# Shaping a nanobody against a NUDIX domain protein

The target is a NUDIX domain-containing protein from Bacillales, possibly a single domain of it. Its site consists of largely hydrophobic side chains on beta strands, bordered by loops that offer backbone hydrogen bonds and several charges.

Target sequence: MSNYIQTLRNLIGNQTLLTVGCGAIIEDDKGRILLQQRTDHSEWGIPGGLLELGETFEETVKREVCEETGLTLEDLNLFGIYSGKNGFAEYENGDKVYSVQVIFFTKNSLGI

Starting nanobody (VHH): EVQLVESGGGLVQAGGSLRLSCVASGITLENALMAWYRQPPGNERDWVATIFGSSTNYADSVKGRFTVSRDNAKNTLYLQMNSLEPEDTATYYCWDEFNRIWGQGTLVTVSS

Co-folded model of the target and the binder:
């Protein structure tokens, strides 16, 4: 969890926090998409994470993907931006978020 | 707005086959990242397969037996399930990754 998000949680507790999530569809040469199971979720999804103060969307997705997988992404292309009521989530610890999702696509090498 | 409706579940004997359908409205499946999940009785929801464009991913437990596909003209996602085993008994859900919408589910029961 970033210092910014933790600072907000310390101030507002479990109230709903508006966040921007950035993720990447990463396709390998074998027609597969990189998926991950997050420790806080039972779901499998594309890698990514939350925007930090001063980052571009591209910087966020590159940072999070590198942290999660060790991959260095190049040639990111905007795939889409998603918002609305379905961006709401409540985590098991009672924290609530409302996320805008910025999604990129790349076929850059995965170090297979 | 976005709606996913599964069908095709039912009772089938081990070794049999079934094809599940997920009809989408409010989105164009051709450009979506779609997945199938299943929830066995009394268990957590498990990832089964993902499709994006021509790229597909499968859980190890179903690889070689299940095939995900899409009919763009009918805006319908399919899961072809062959060589069914009792362990495949579950409620099967389709999932839209970016709009974060679940279908209502369709029950598959595989008897020995």
């Amino acid at each position: 969890m970033s210092n910014y998000i933790q600072t907000l949680r310390n101030l507002i507790g479990n109230q709903t926090l508006l966040t921007v999530g950035c993720g990447a569809i990463i396709e390998d040469d074998k027609g597969r998409i990189l998926l991950q199971q997050r420790t806080d979720h039972s779901e499998w999804g594309i890698p990514g994470g939350l925007l930090e103060l001063g980052e571009t969307f591209e910087e966020t997705v590159k940072r999070e993907v590198c942290e999660e997988t060790g991959l260095t992404l190049e040639d990111l292309n905007l795939f889409g931006i998603y918002s609305g009521k379905n961006g709401f989530a409540e985590y098991e610890n009672g924290d609530k978020v409302y996320s805008v999702q910025v999604i990129f696509f790349t076929k850059n090498s995965l170090g297979i | 707005e976005v709606q996913l409706v599964e069908s095709g579940g039912g009772l089938v004997q081990a070794g049999g086959s079934l094809r599940l359908s997920c009809v989408a409205s409010g989105i164009t499946l051709e450009n979506a990242l779609m997945a199938w999940y299943r929830q066995p009785p009394g268990n957590e929801r498990d990832w089964v397969a993902t499709i994006f464009g021509s790229s597909t991913n499968y859980a190890d437990s179903v690889k070689g037996r299940f095939t995900v596909s899409r009919d763009n003209a009918k805006n319908t996602l399919y899961l072809q399930m062959n060589s069914l085993e009792p362990e495949d008994t579950a409620t099967y859900y389709c999932w839209d990754e970016f709009n974060r919408i679940w279908g209502q589910g369709t029950l598959v029961t595989v008897s020995s």

Numbering runs sequentially along each chain, without an antibody scheme. All structures and effects described here are predictions from a model, untested by experiment.

At the start, binder L33 (CDR1), F52 (CDR2) and F98 (CDR3) together cover target I25, I33, I46, F79, Y82, I103 and F105. CDR2 also follows the target's G31 to L35 loop, while framework Y37 and W47 meet target W44. Each round is compared with the baseline, the best design so far, and a mutation is carried forward only if it improves on it.

## The G31 loop and the hydrophobic patch

Round 1 makes T56->E in CDR2, and predicted binding is essentially unchanged. The threonine's backbone bonds to that of target G31, whereas glutamate has no lasting partner. Binder N99 also loses a hydrogen bond, but W47 and S55 each gain one, which may compensate.

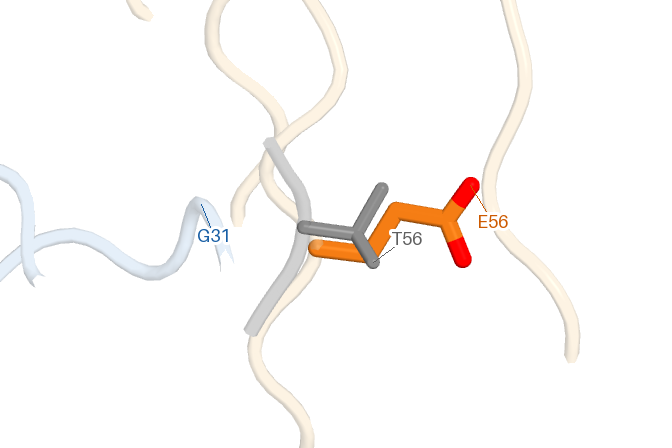
T56->E beside target G31, with the old side chain gray, the new one orange and target residues blue. Only one of the repeated predictions is pictured each time, with dashes for its possible hydrogen bonds; the text goes by what most predictions agree on, which may be fewer bonds.

In round 2, L33->D greatly reduces predicted binding. Leucine rests against target I25 and I33; with aspartate, the nanobody cannot be placed reliably. A likely reason is the cost of stripping water from a charge next to hydrocarbon side chains.

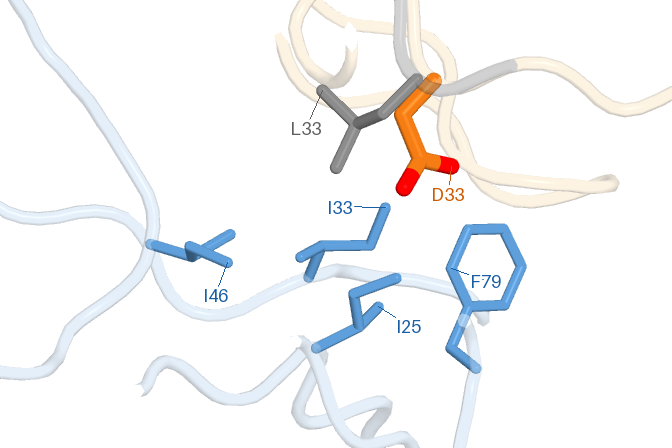
L33->D, laid onto the earlier design's pose, with target I25, I33, I46 and F79.

Round 3 tries F98->W, and predicted affinity decreases. Both rings touch target I25, I46, F79, Y82 and I103, so the contacts alone do not explain the loss. The larger indole may fit this space less comfortably.

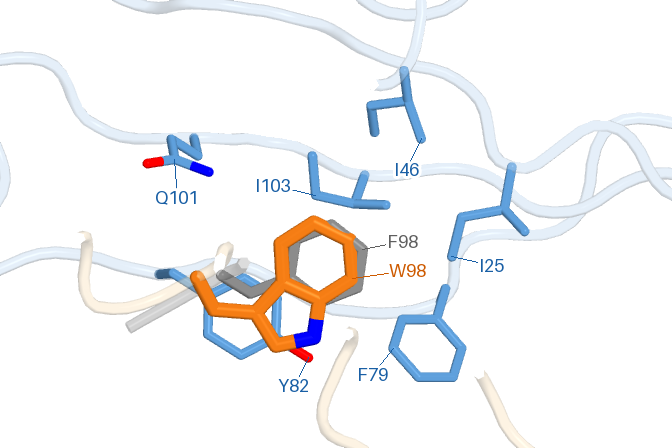
F98->W among target I25, I46, F79, Y82 and I103.

With T56->S in round 4, predicted affinity stays about level. Serine keeps the backbone bond to target G31, and threonine's extra methyl group appears dispensable.

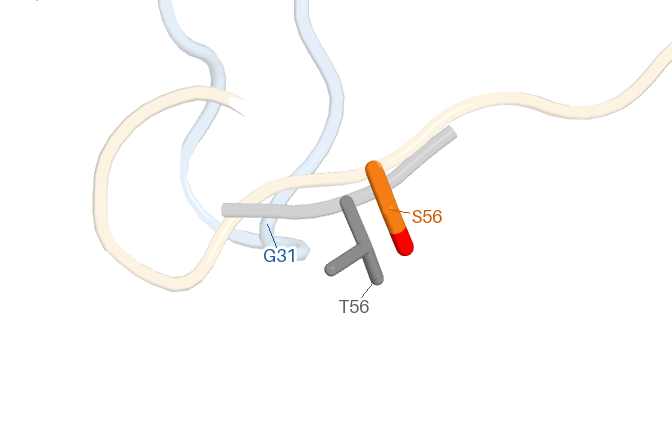
T56->S beside target G31.

Round 5 introduces N57->Q, and predicted binding is improved. Both amides bond to the backbone of target I33 and lie against I33 and L35, but glutamine gives up target R32. Binder W47 and N99 also lose contacts, so the gain has no obvious source; the longer side chain might reach its hydrogen bond with less strain. Q57 joins the baseline.

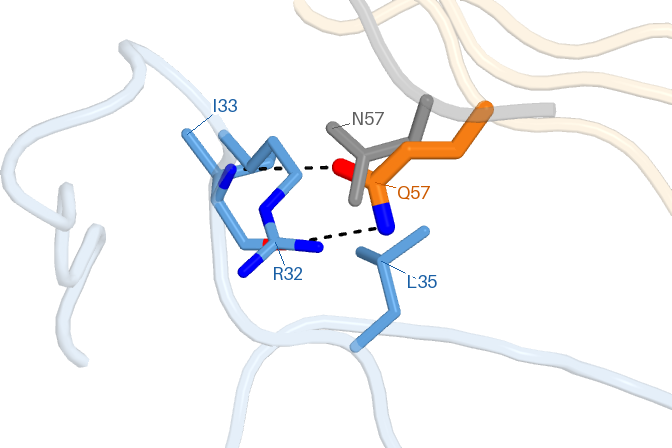
N57->Q with target R32, I33 and L35.

## The rim of the patch

Round 6, N99->R in CDR3, leaves predicted binding about the same. Asparagine only grazes target Y82 and N86, while arginine lies against Y82, with no evident benefit.

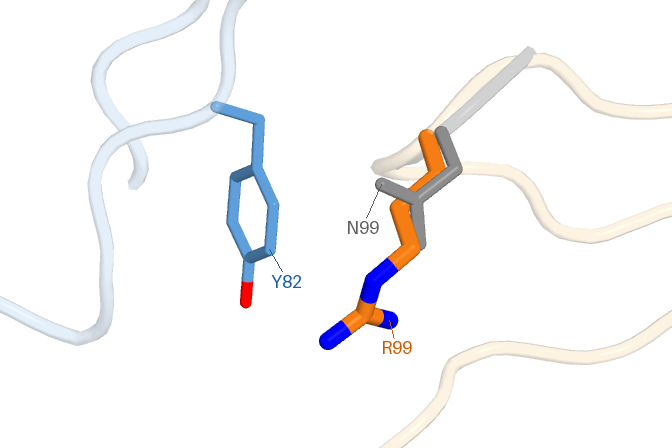
N99->R beside target Y82.

Round 7 tests N99->K, and predicted affinity again holds steady. Lysine also reaches target Y82, suggesting that a long, positive side chain adds little here.

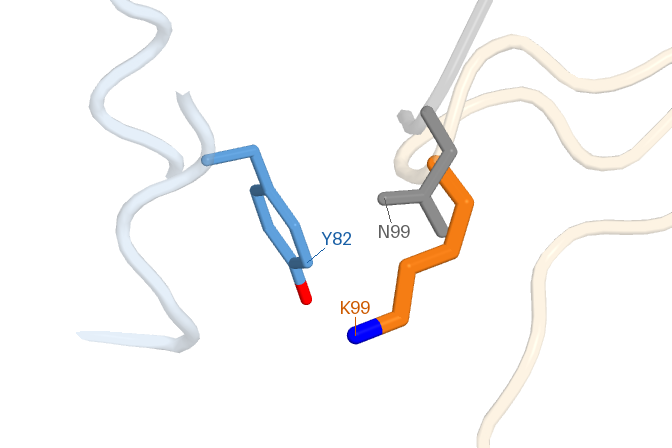
N99->K beside target Y82.

The S55->R variant of round 8 is predicted to bind far worse. In the baseline, serine bonds to the backbone of target G31. Arginine trades this for contact with target I33 and a salt bridge to E27. Other contacts shift too: some appear, but binder L33 leaves target I33 and binder Q57 leaves target L35. The bulky side chain may unsettle the fit by more than a salt bridge can repay.

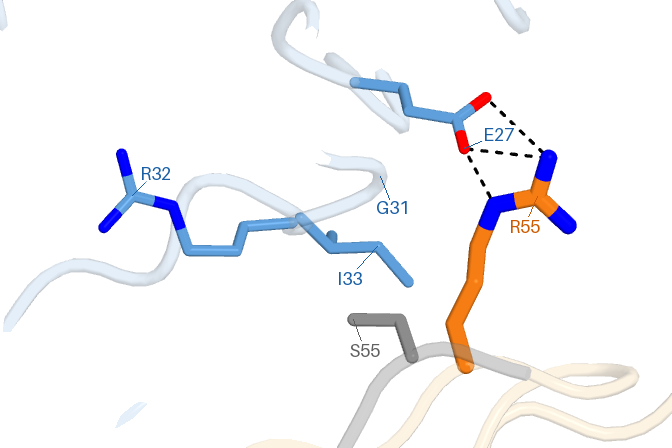
S55->R with target E27, G31, R32 and I33.

Round 9 makes G53->R, and predicted affinity increases. Glycine has no steady contact, and arginine merely brushes target F79 and F105. Its long side chain may shelter the edge of these rings, though such light contact is a thin explanation. R53 is carried forward with Q57.

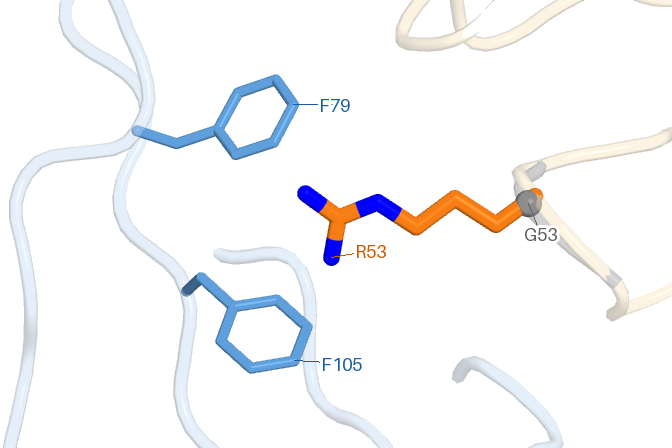
G53->R near target F79 and F105.

After R100->T in round 10, predicted binding is much as before. A glancing approach to target N86 and Q101 becomes a hydrogen bond to the N86 backbone, while binder Q57 loses its packing against target I33.

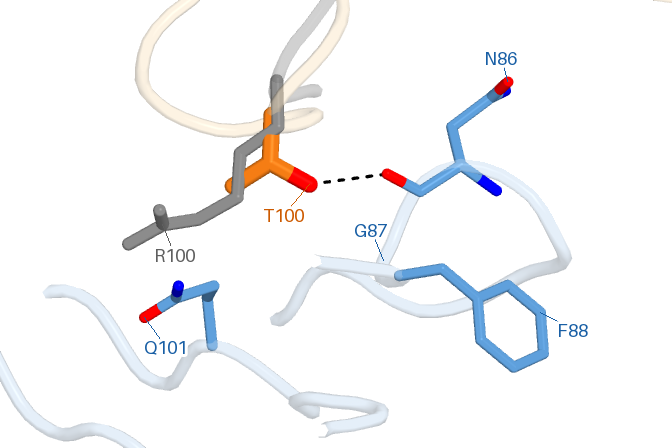
R100->T with target N86, G87, F88 and Q101.

## The strand surface beneath CDR3 and CDR1

In round 11, F98->L improves the modelled interface. Leucine keeps target F79, Y82 and I103 but lets go of I25. Binder L33 shifts from target I33 to I46, binder W47 regains target L35, and binder E97 meets target G45. A smaller hydrophobe plausibly lets its neighbours settle closer. The baseline now holds R53, Q57 and L98.

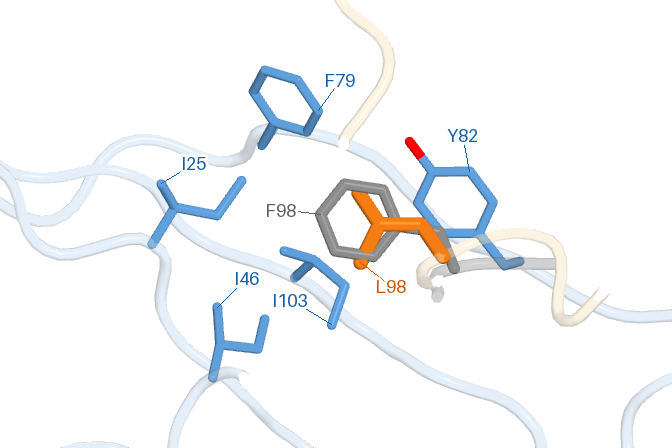
F98->L among target I25, I46, F79, Y82 and I103.

Round 12 brings N99->I, with predicted binding about unchanged. In this baseline asparagine already leans on target Y82, and isoleucine does likewise. Binder I101 loses touch with target N86 at no apparent cost.

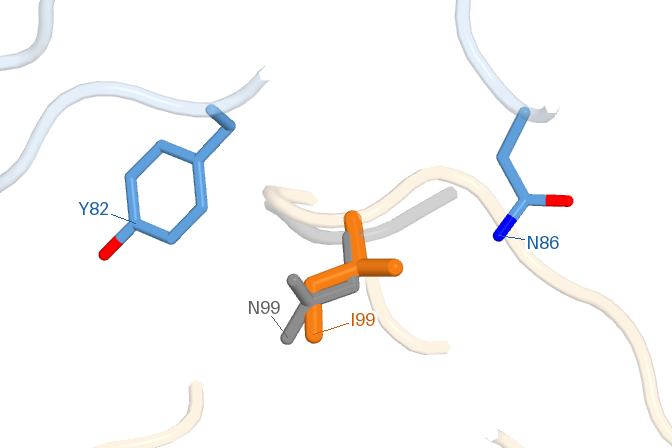
N99->I with target Y82 and N86.

For L33->Y in round 13, predicted affinity is lower. Tyrosine adds target I25 and I33 to leucine's contact with I46, and further packing appears nearby. However, binder E97 loses both target G45 and its hydrogen bond to the I46 backbone. The ring may displace that polar interaction, so more contact need not mean a better fit.

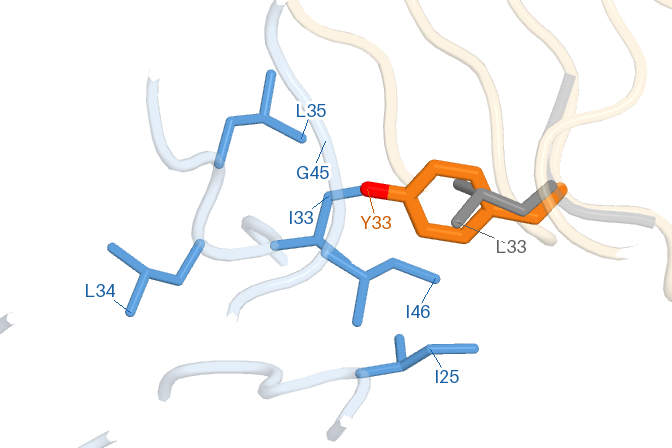
L33->Y with target I25, I33, L34, L35, G45 and I46.

Round 14 tries N99->D, and predicted affinity hardly moves. Aspartate preserves the contact with target Y82, so a negative charge seems as acceptable here as a positive one.

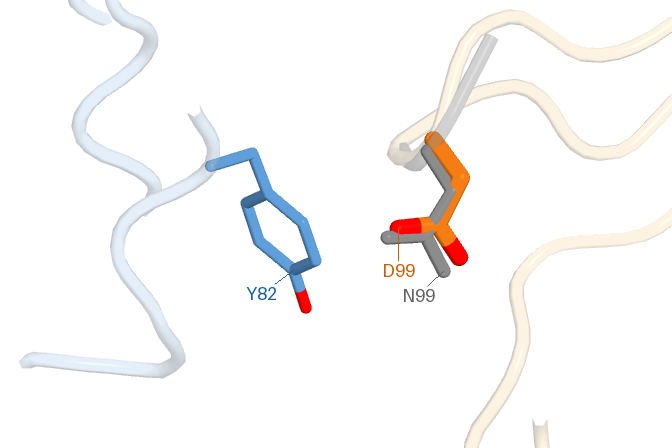
N99->D beside target Y82.

With L98->I in round 15, the modelled interface deteriorates. Both isomers meet target F79, Y82 and I103, but binder L33 loses target I46, binder N99 loses target Y82, and binder W47 loses its backbone bond to target S42. Binder R100 also approaches the like-charged target R38. Isoleucine branches closer to the backbone, which may shift how CDR3 sits.

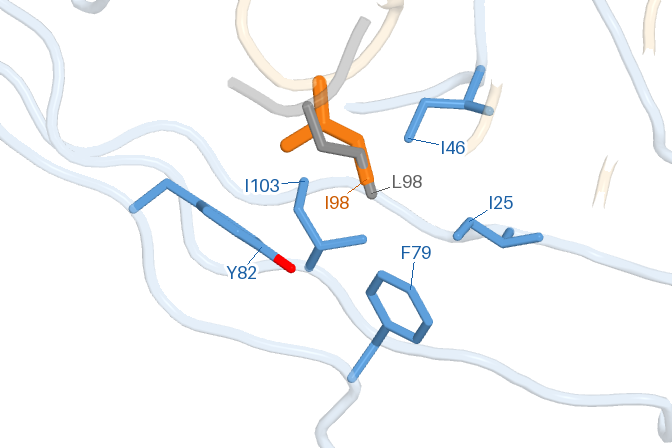
L98->I among target I25, I46, F79, Y82 and I103.

Round 16 makes N99->M, which is predicted to bind about equally well. Methionine retains target Y82, while binder I101 parts from target N86. Extra hydrophobic surface seems to earn nothing at position 99.

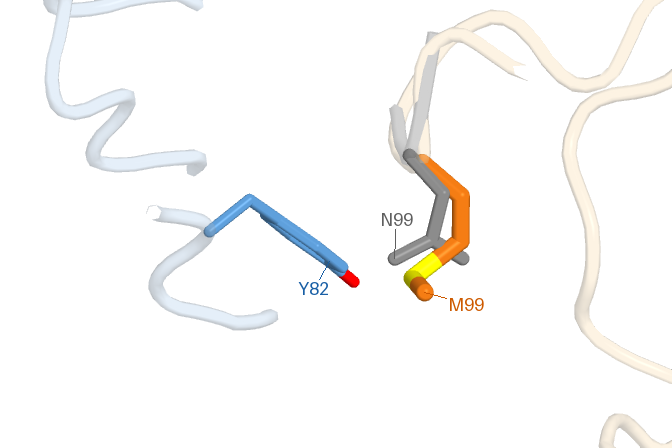
N99->M beside target Y82.

In round 17, L98->K sharply lowers predicted affinity. Leucine nestles against target F79, Y82 and I103, whereas the lysine variant has no dependable modelled placement. This nonpolar surface probably offers too little to offset burying a charge.

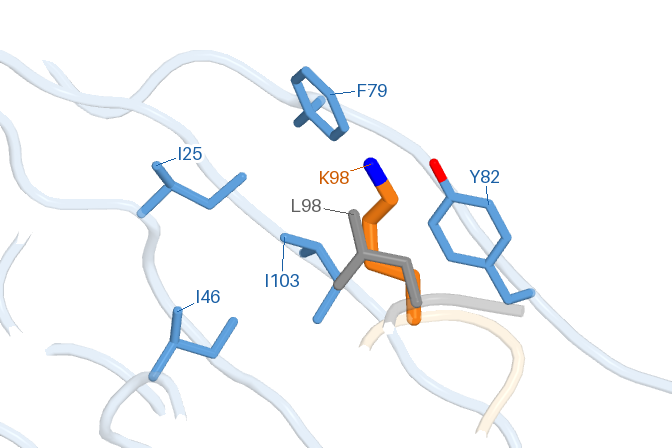
L98->K with target I25, I46, F79, Y82 and I103.

## The polar partners of CDR3

Round 18, R100->N, leaves predicted binding roughly unchanged. Asparagine stays against target N86 and adds a bond to its backbone. As with threonine, that bond may simply replace one made with water.

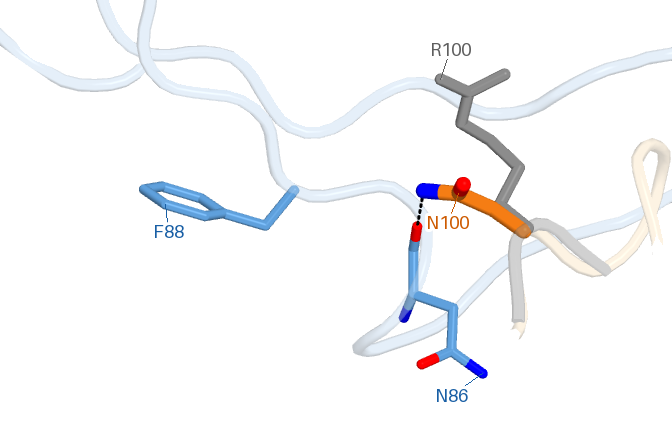
R100->N with target N86 and F88.

Round 19 tests E97->D, and predicted affinity remains similar. Glutamate forms a salt bridge with target R38, touches G45 and bonds to the I46 backbone; the shorter aspartate only skims target W44 and G45. Binder L33 and W47 lose contacts as well. These losses do not account for the neutral result, and they caution against treating E97 as essential.

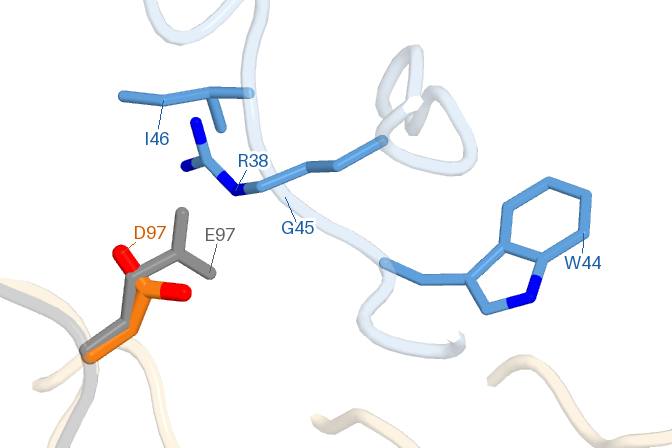
E97->D with target R38, W44, G45 and I46.

## The whole interface

The best design combines G53->R + N57->Q + F98->L. It is predicted to bind far better than the starting nanobody, with a confidently modelled interface.

Final sequence: EVQLVESGGGLVQAGGSLRLSCVASGITLENALMAWYRQPPGNERDWVATIFRSSTQYADSVKGRFTVSRDNAKNTLYLQMNSLEPEDTATYYCWDELNRIWGQGTLVTVSS

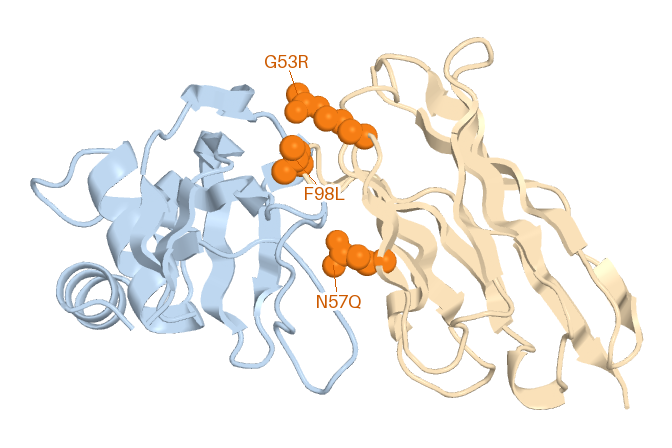
The final complex, with the target pale blue, the binder pale orange and the side chains that differ from the start as orange spheres.

Against this target, the predictions favor hydrophobic side chains of moderate size on the central patch. Leucine is the best residue tried at binder position 98, facing target F79, Y82 and I103, and at binder position 33, facing target I46. Binder F52 covers more of the patch, and Y37, W47 and T50 meet the adjoining loops, although no round varies these four.

In CDR2, the predictions favor glutamine at 57 bonding to the target backbone, arginine over glycine at 53, and the small serine over arginine at 55. Binder positions 56, 97, 99 and 100 tolerate every substitution tried, without predicted gain. The choices to avoid are a charge on the patch (aspartate at 33, lysine at 98) and arginine at 55, followed by large aromatic rings at 33 or 98 and beta-branched isoleucine at 98.